The target is a GCN5-related N-acetyltransferase from Gammaproteobacteria.

Target sequence: MLVTPSLKYEESFYRYVKELADEDPYPYPLTFDYSDFAHYVTLLKHYSEGKTLPDSLVPNTTFWLIENNEMVACSHLRHVLNDSLRFAGGHIGVGVRPSMRGKGYGRKILDLTLVKAYKMDISEVHVHCYESNLASRAMIESVGGQFDSSTYIESKNEKILRFIHSQ

Starting binder: MTLFEEFVEKSKGLSGDAYVEVAREYFEKMKEANAPAEELIALLKAALVKNAEGMFGIPSELVEDIKERIEELQNQ

Co-folded model of the target and the binder:
Amino acid sequence: MLVTPSLKYEESFYRYVKELADEDPYPYPLTFDYSDFAHYVTLLKHYSEGKTLPDSLVPNTTFWLIENNEMVACSHLRHVLNDSLRFAGGHIGVGVRPSMRGKGYGRKILDLTLVKAYKMDISEVHVHCYESNLASRAMIESVGGQFDSSTYIESKNEKILRFIHSQ
Amino acid sequence: MTLFEEFVEKSKGLSGDAYVEVAREYFEKMKEANAPAEELIALLKAALVKNAEGMFGIPSELVEDIKERIEELQNQ
């Protein structure tokens, strides 16, 4: 079940982010300050409405994938691309709760988030990953993402792969 | 060690205003040293990736200034 953030899943959210303690949180909304959880949920709702956006952000929606009353994956849908997001990041970022990986939840949340993107009239959905992230590459390809281009990022010594998904 | 490689080391782990200050410092150093376009392109890519991460805004004027310098070098 794909949902937007709410207080209903607060305890599951904290269990999810606790599992990420040794990793850089991803997608991006998992890096925000959630010490006041009610404020955090409200902020994410405002961002989805294009309100109170910092200059660095475009209108964006956070989704949670719920399975058996637990948050198992998170996605981040940018409604439009600025120059930076067109270069790296794209429309959709996906992360799977560490204990729930290898069970198809990444593909599932990506499929469901693509449906949301198309309902918002995003006709070509850009999805990017680092070349070394074999799991993300496989996931994007499995939902029918088509390779578009790549670029080398010298500061990270990594290549970004850019995929486009169309209906 | 190139100026770009120095930038990568000095900016490691930085974010926000601290990252922006180092990026400006090295952009100015690259201009003063007449660094080749490849170093400016690498700096621009780093800035665009940092903006896309969404943690803070790299000033749009800095991004445009780097692009302008790259165009100058490519038109020589």

All structures and effects described here were computed, by predicting each complex and scoring its interface, rather than measured.

The first candidate, L48Y+V49K, was predicted to bind far worse than the starting design. Both original side chains, on the binder's third helix, had rested against the target's Phe87, with Val49 also reaching Ile153 and Lys156. No reliable binding pose emerged. A lysine may have suited this greasy patch poorly, especially near another positive charge, but neither swap was tested alone.

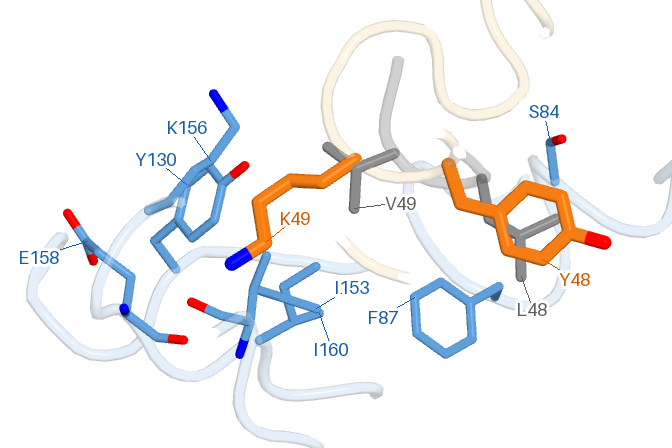
L48Y+V49K on the earlier pose near target Phe87, Ile153 and Lys156, with old side chains gray, new ones orange and target residues blue. Each close-up shows one of several predicted models, with close polar atoms joined by dashes; the discussion ignores those that don't recur across predictions.

With L48S+N51D+A52I, predicted affinity fell sharply. Binder Leu48 and Asn51 had hydrogen-bonded to the target's Ser84, the leucine through its backbone, while Ala52 nestled against Ser84, Leu85 and Ala88. Serine gave up hydrophobic bulk and aspartate added charge, but without a trustworthy pose the cause remained open.

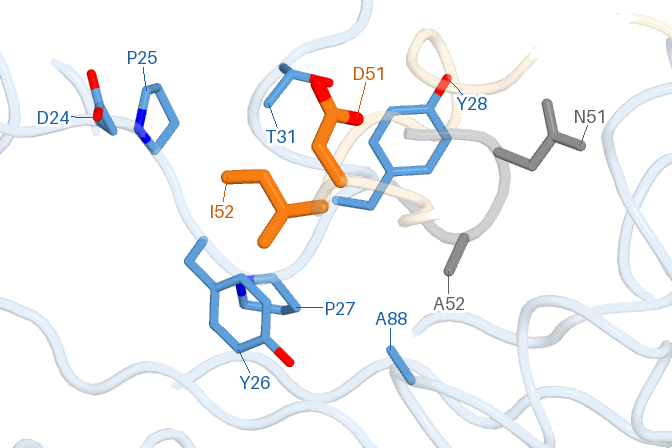
N51D and A52I on the earlier pose, near target Tyr26, Tyr28 and Ala88.

K45Q+E53K+K67R was much less likely to bind, by the model. Binder Lys45, Glu53 and Lys67 had formed salt bridges with target Glu154, Lys156 and Asp83, respectively. The swaps neutralized the first charge and reversed the second, which plausibly explained why the binder could no longer be placed with confidence.

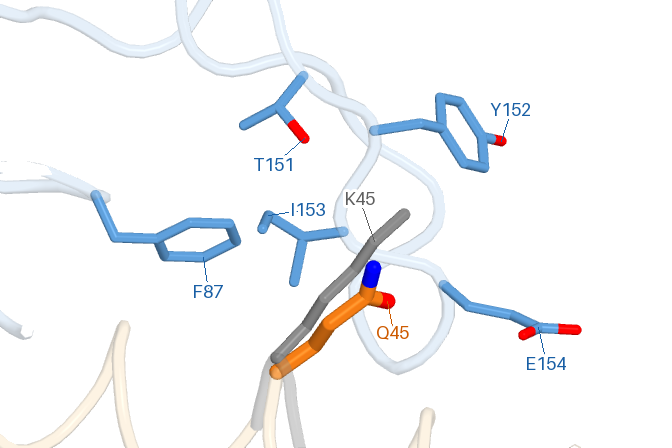
K45Q beside target Phe87, Tyr152, Ile153 and Glu154.

E53P alone scored far below the starting design and left the pose uncertain. Proline removed the carboxylate that had paired with target Lys156. It also lacks the backbone NH used in helical hydrogen bonds, so lost charge, a distorted helix or both could have been responsible.

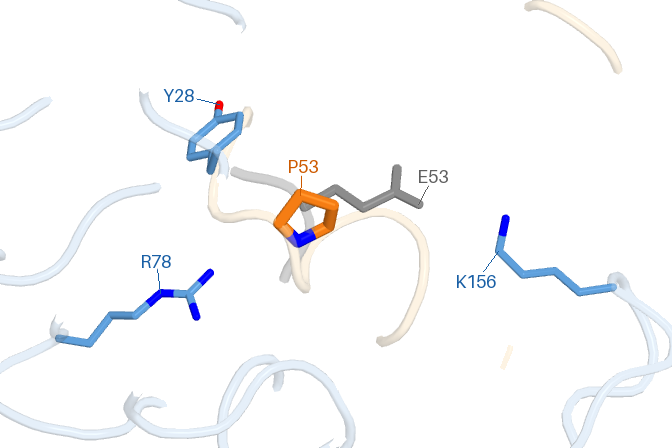
E53P with target Tyr28, Arg78 and Lys156.

F56L was predicted to bind better and became the working design. In the loop after the binder's third helix, Phe56 had only grazed target Tyr28 and Ser56. The leucine made no consistent contact, and neighboring Met55 lost its packing and backbone hydrogen bond with Tyr28, so the contacts did not explain the gain.

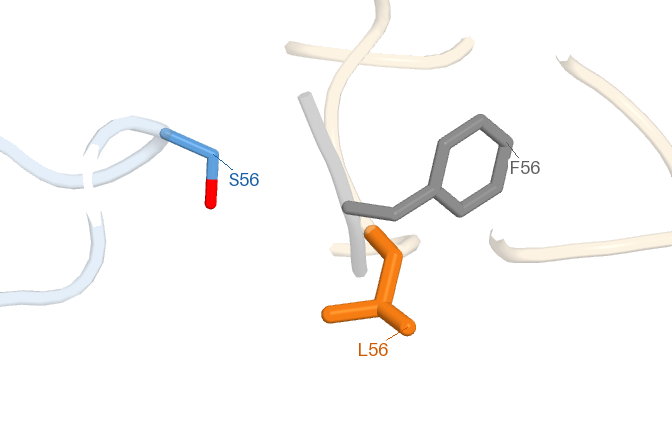
F56L near target Ser56.

For K45R+L48Y+N51E, predicted binding was far weaker than for the working design. Binder Arg45 kept the salt bridge to target Glu154 but lost lysine's packing against Ile153 and its hydrogen bond to the Tyr152 backbone. Tyr48 and Glu51 kept their predecessors' partners. Elsewhere, binder Glu53 gained contact with target Tyr130, while Ala42, Val49 and Ala52 each lost some packing. The bulkier side chains may have unseated the helix.

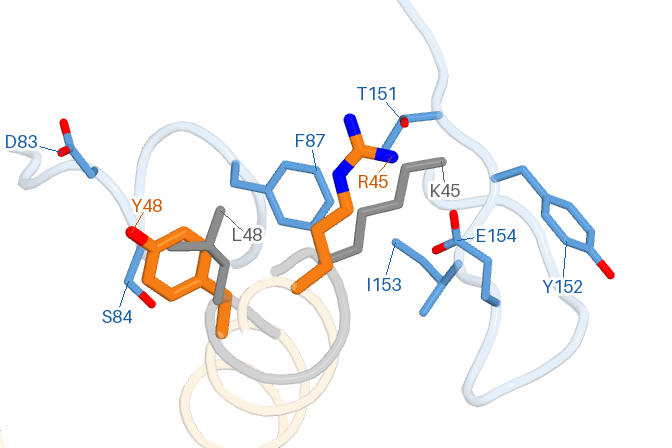
K45R and L48Y among target Asp83, Ser84, Phe87, Ile153 and Glu154.

V8Q+L48M also lowered predicted affinity greatly. On the binder's first helix, Gln8 traded valine's packing against target Ser155 for a hydrogen bond to its backbone. Met48 touched Asp83, Ser84 and Phe87 as leucine had, while binder Val49 lost contact with Lys156. These modest changes did not readily account for so large a drop.

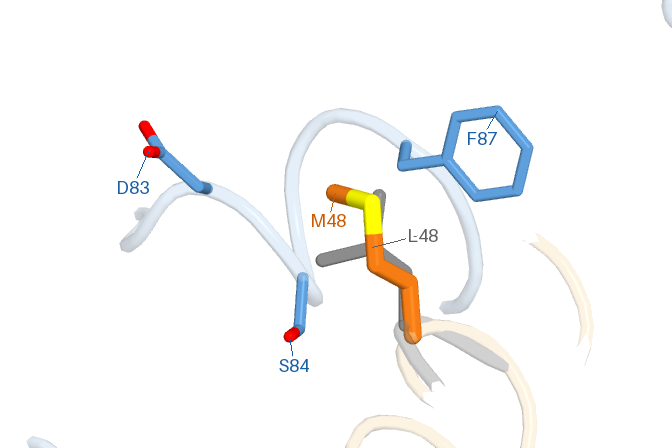
L48M against target Asp83, Ser84 and Phe87.

E53R+K67E scored far below the working design, with no dependable pose. Both swaps reversed a charge in a salt bridge. In the old arrangement, binder Arg53 would have faced target Lys156 and Glu67 would have faced Asp83, making repulsion a likely explanation.

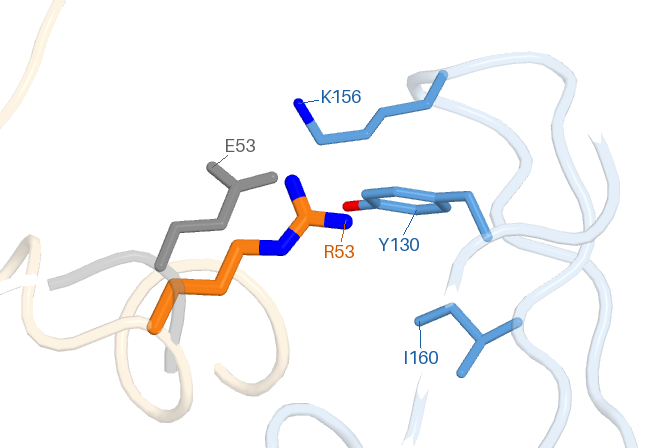
E53R on the earlier pose, near target Tyr130, Lys156 and Ile160.

The model rated A52Q+E64R much less likely to bind and found no convincing placement. Arginine at position 64, on the binder's fourth helix, might have relieved glutamate's repulsion from target Asp83. However, the long, polar Gln52 may have fitted badly where alanine had lain against Ser84 and Ala88. The two effects could not be separated.

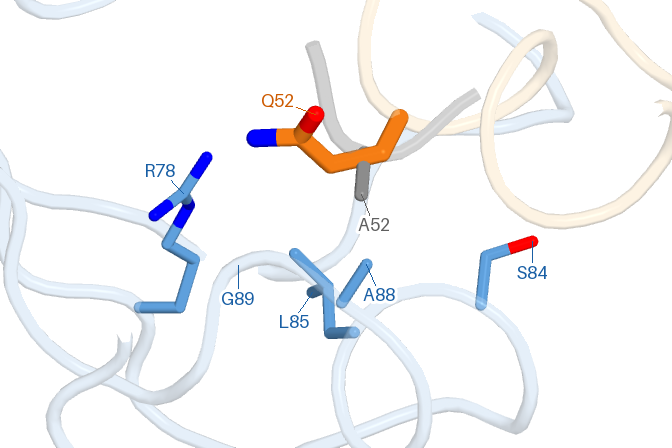
A52Q among target Arg78, Ser84, Leu85 and Ala88.

A42K left predicted affinity essentially unchanged and was not kept. Like alanine, the lysine on the binder's third helix leaned against target Glu154. Their opposite charges produced no salt bridge in the model.

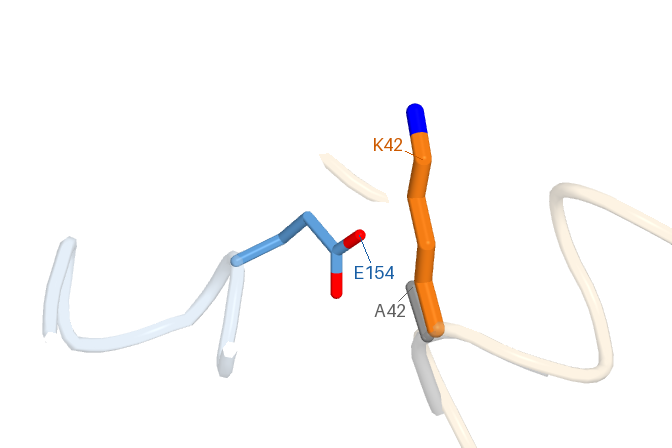
A42K next to target Glu154.

F4P+V8A+E53G was predicted to bind far more weakly, and its pose was unresolved. Binder Phe4 had covered target Glu154 and Ser155, and Val8 had touched Ser155. The swaps shrank both side chains and removed Glu53's partnership with Lys156. Proline and glycine can also destabilize helices, so several causes were possible.

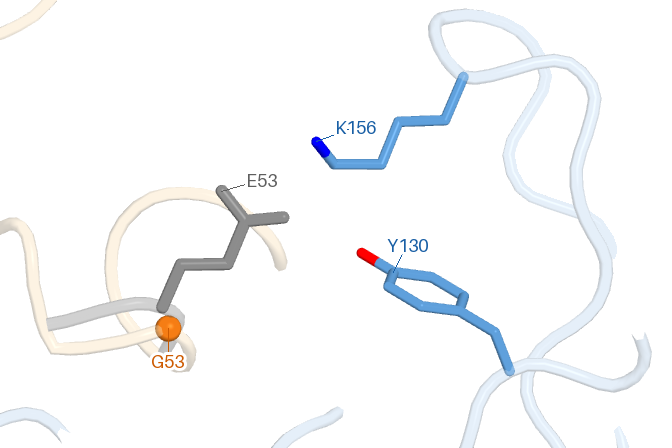
E53G near target Tyr130 and Lys156.

L56D lowered predicted affinity. Neither leucine nor aspartate held a persistent target contact from this binder loop, so the contacts offered no explanation. Leucine had now outscored both an aromatic and an acidic residue here, perhaps through an effect on loop shape.

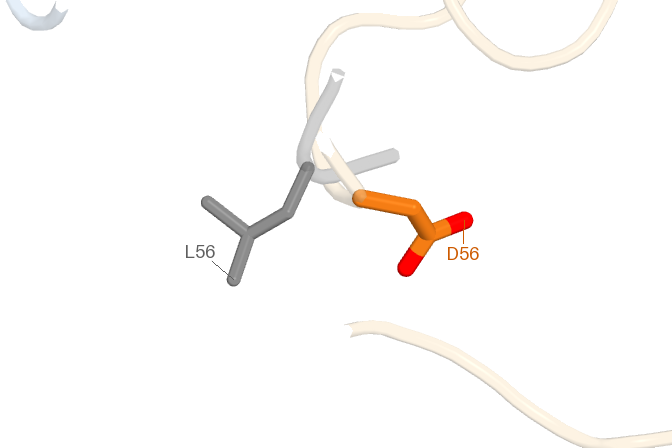
L56D, with no target residue close enough to be drawn.

G57F, in the same loop, was predicted to bind worse. The binder's glycine had just brushed target Ser56, whereas phenylalanine lay against both Asp55 and Ser56. More contact did not help, possibly because the ring met polar partners or because the loop needed glycine's backbone freedom.

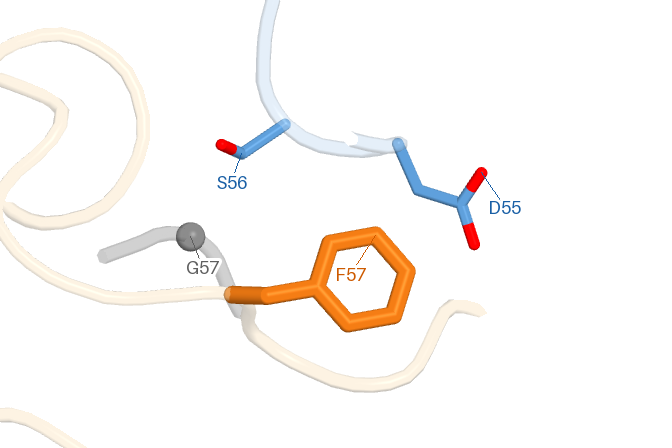
G57F beside target Asp55 and Ser56.

A42G+E64D scored about level with the working design and was set aside. Binder Gly42 kept only a faint contact with target Glu154, while the shorter Asp64 no longer sat close to the like-charged Asp83. Either both changes mattered little, or a loss of packing offset the relief from repulsion.

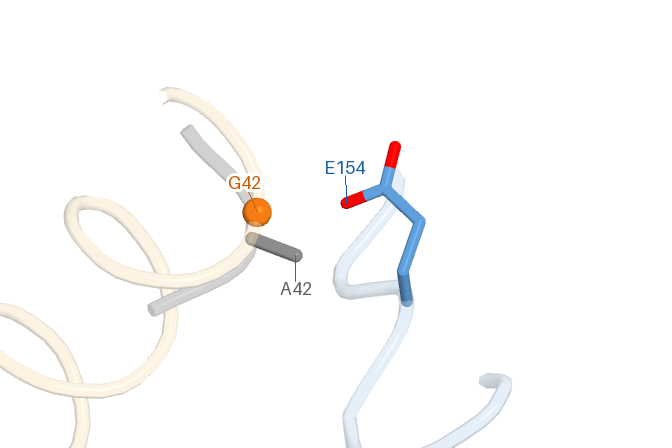
A42G near target Glu154.

Predicted affinity rose with A52I+M55N, which became the working design. Binder Ile52 kept alanine's contact with target Ala88, left Ser84 and reached His128, Tyr130 and Ile160, largely nonpolar or aromatic partners suited to a branched hydrocarbon. Asn55, like methionine, only skimmed Tyr28.

Nearby contacts shifted too. Binder Asn51 exchanged its hydrogen bond to Ser84 for one to the Ala88 backbone and gained packing against Leu85, while Val49 left Phe87 and Lys156 and gained Ile160. Isoleucine was the likelier contributor, though it was not isolated. Its earlier poor showing with L48S+N51D may have reflected those companions or the different background.

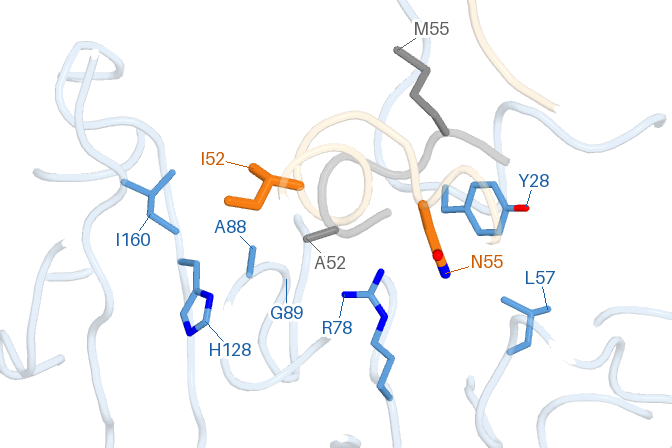
A52I+M55N, with the old binder overlaid on the new pose, near target Tyr28, Ala88, His128 and Ile160.

A18K+A42K+L43F was predicted to bind more tightly still and was carried forward. Binder positions 18 and 43, on the second and third helices, had no lasting target contact before or after. Lys42 lay against target Glu154 as alanine had, and binder Val49 lost Ile160. The contacts did not explain the gain. Since A42K had been neutral earlier, an indirect effect of the other swaps on the binder's fold was plausible.

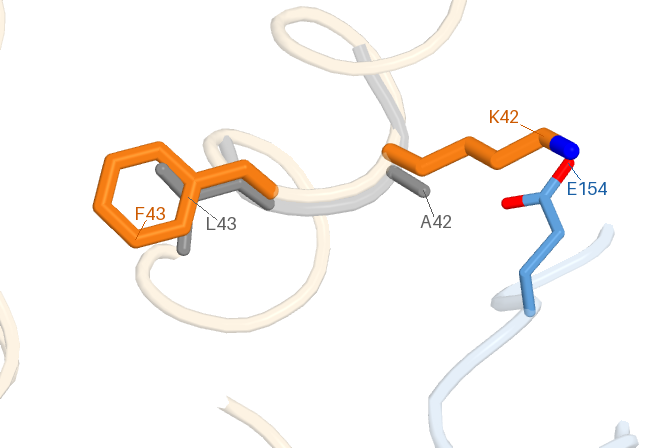
A42K and L43F, with target Glu154.

This candidate was the best overall. Carrying F56L+A52I+M55N+A18K+A42K+L43F, it had a confidently modelled interface and was predicted to bind far better than the start.

Final binder: MTLFEEFVEKSKGLSGDKYVEVAREYFEKMKEANAPAEELIKFLKAALVKNIEGNLGIPSELVEDIKERIEELQNQ

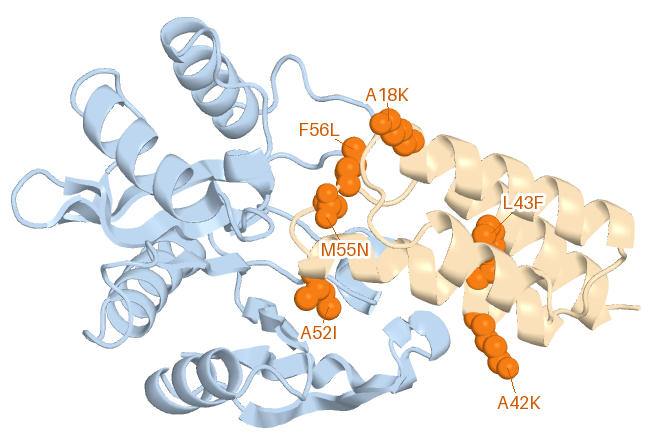
The whole final complex, with the target pale blue, the binder pale orange and side chains that differ from the start shown as orange spheres.

For this target, the predictions favored an interface carried by the binder's third helix, with aliphatic side chains at its center: Leu48 against target Ser84 and Phe87, Val49 against Ile153, and Ile52 against Ala88, His128, Tyr130 and Ile160. Among them, the neutral amide of binder Asn51 bonded to the Ala88 backbone.

Around that center, they favored complementary charges. Binder Lys45 paired with target Glu154 and bonded to the Tyr152 backbone, Glu53 paired with Lys156 and bonded to Tyr130, and Lys67 paired with Asp83. At the edges, they favored retaining hydrophobic Phe4 and Val8 by target Ser155, flexible Gly57, and Leu56, which ultimately rested against target Tyr28 and Ser56. Binder position 42 tolerated both small and long side chains.

The predictions argued against reversing the paired charges, replacing Glu53 or Leu48, and putting charged or long polar residues at positions 49 and 52, though most of this evidence came from combined swaps. Single swaps argued more directly against proline at 53, aspartate at 56 and phenylalanine at 57.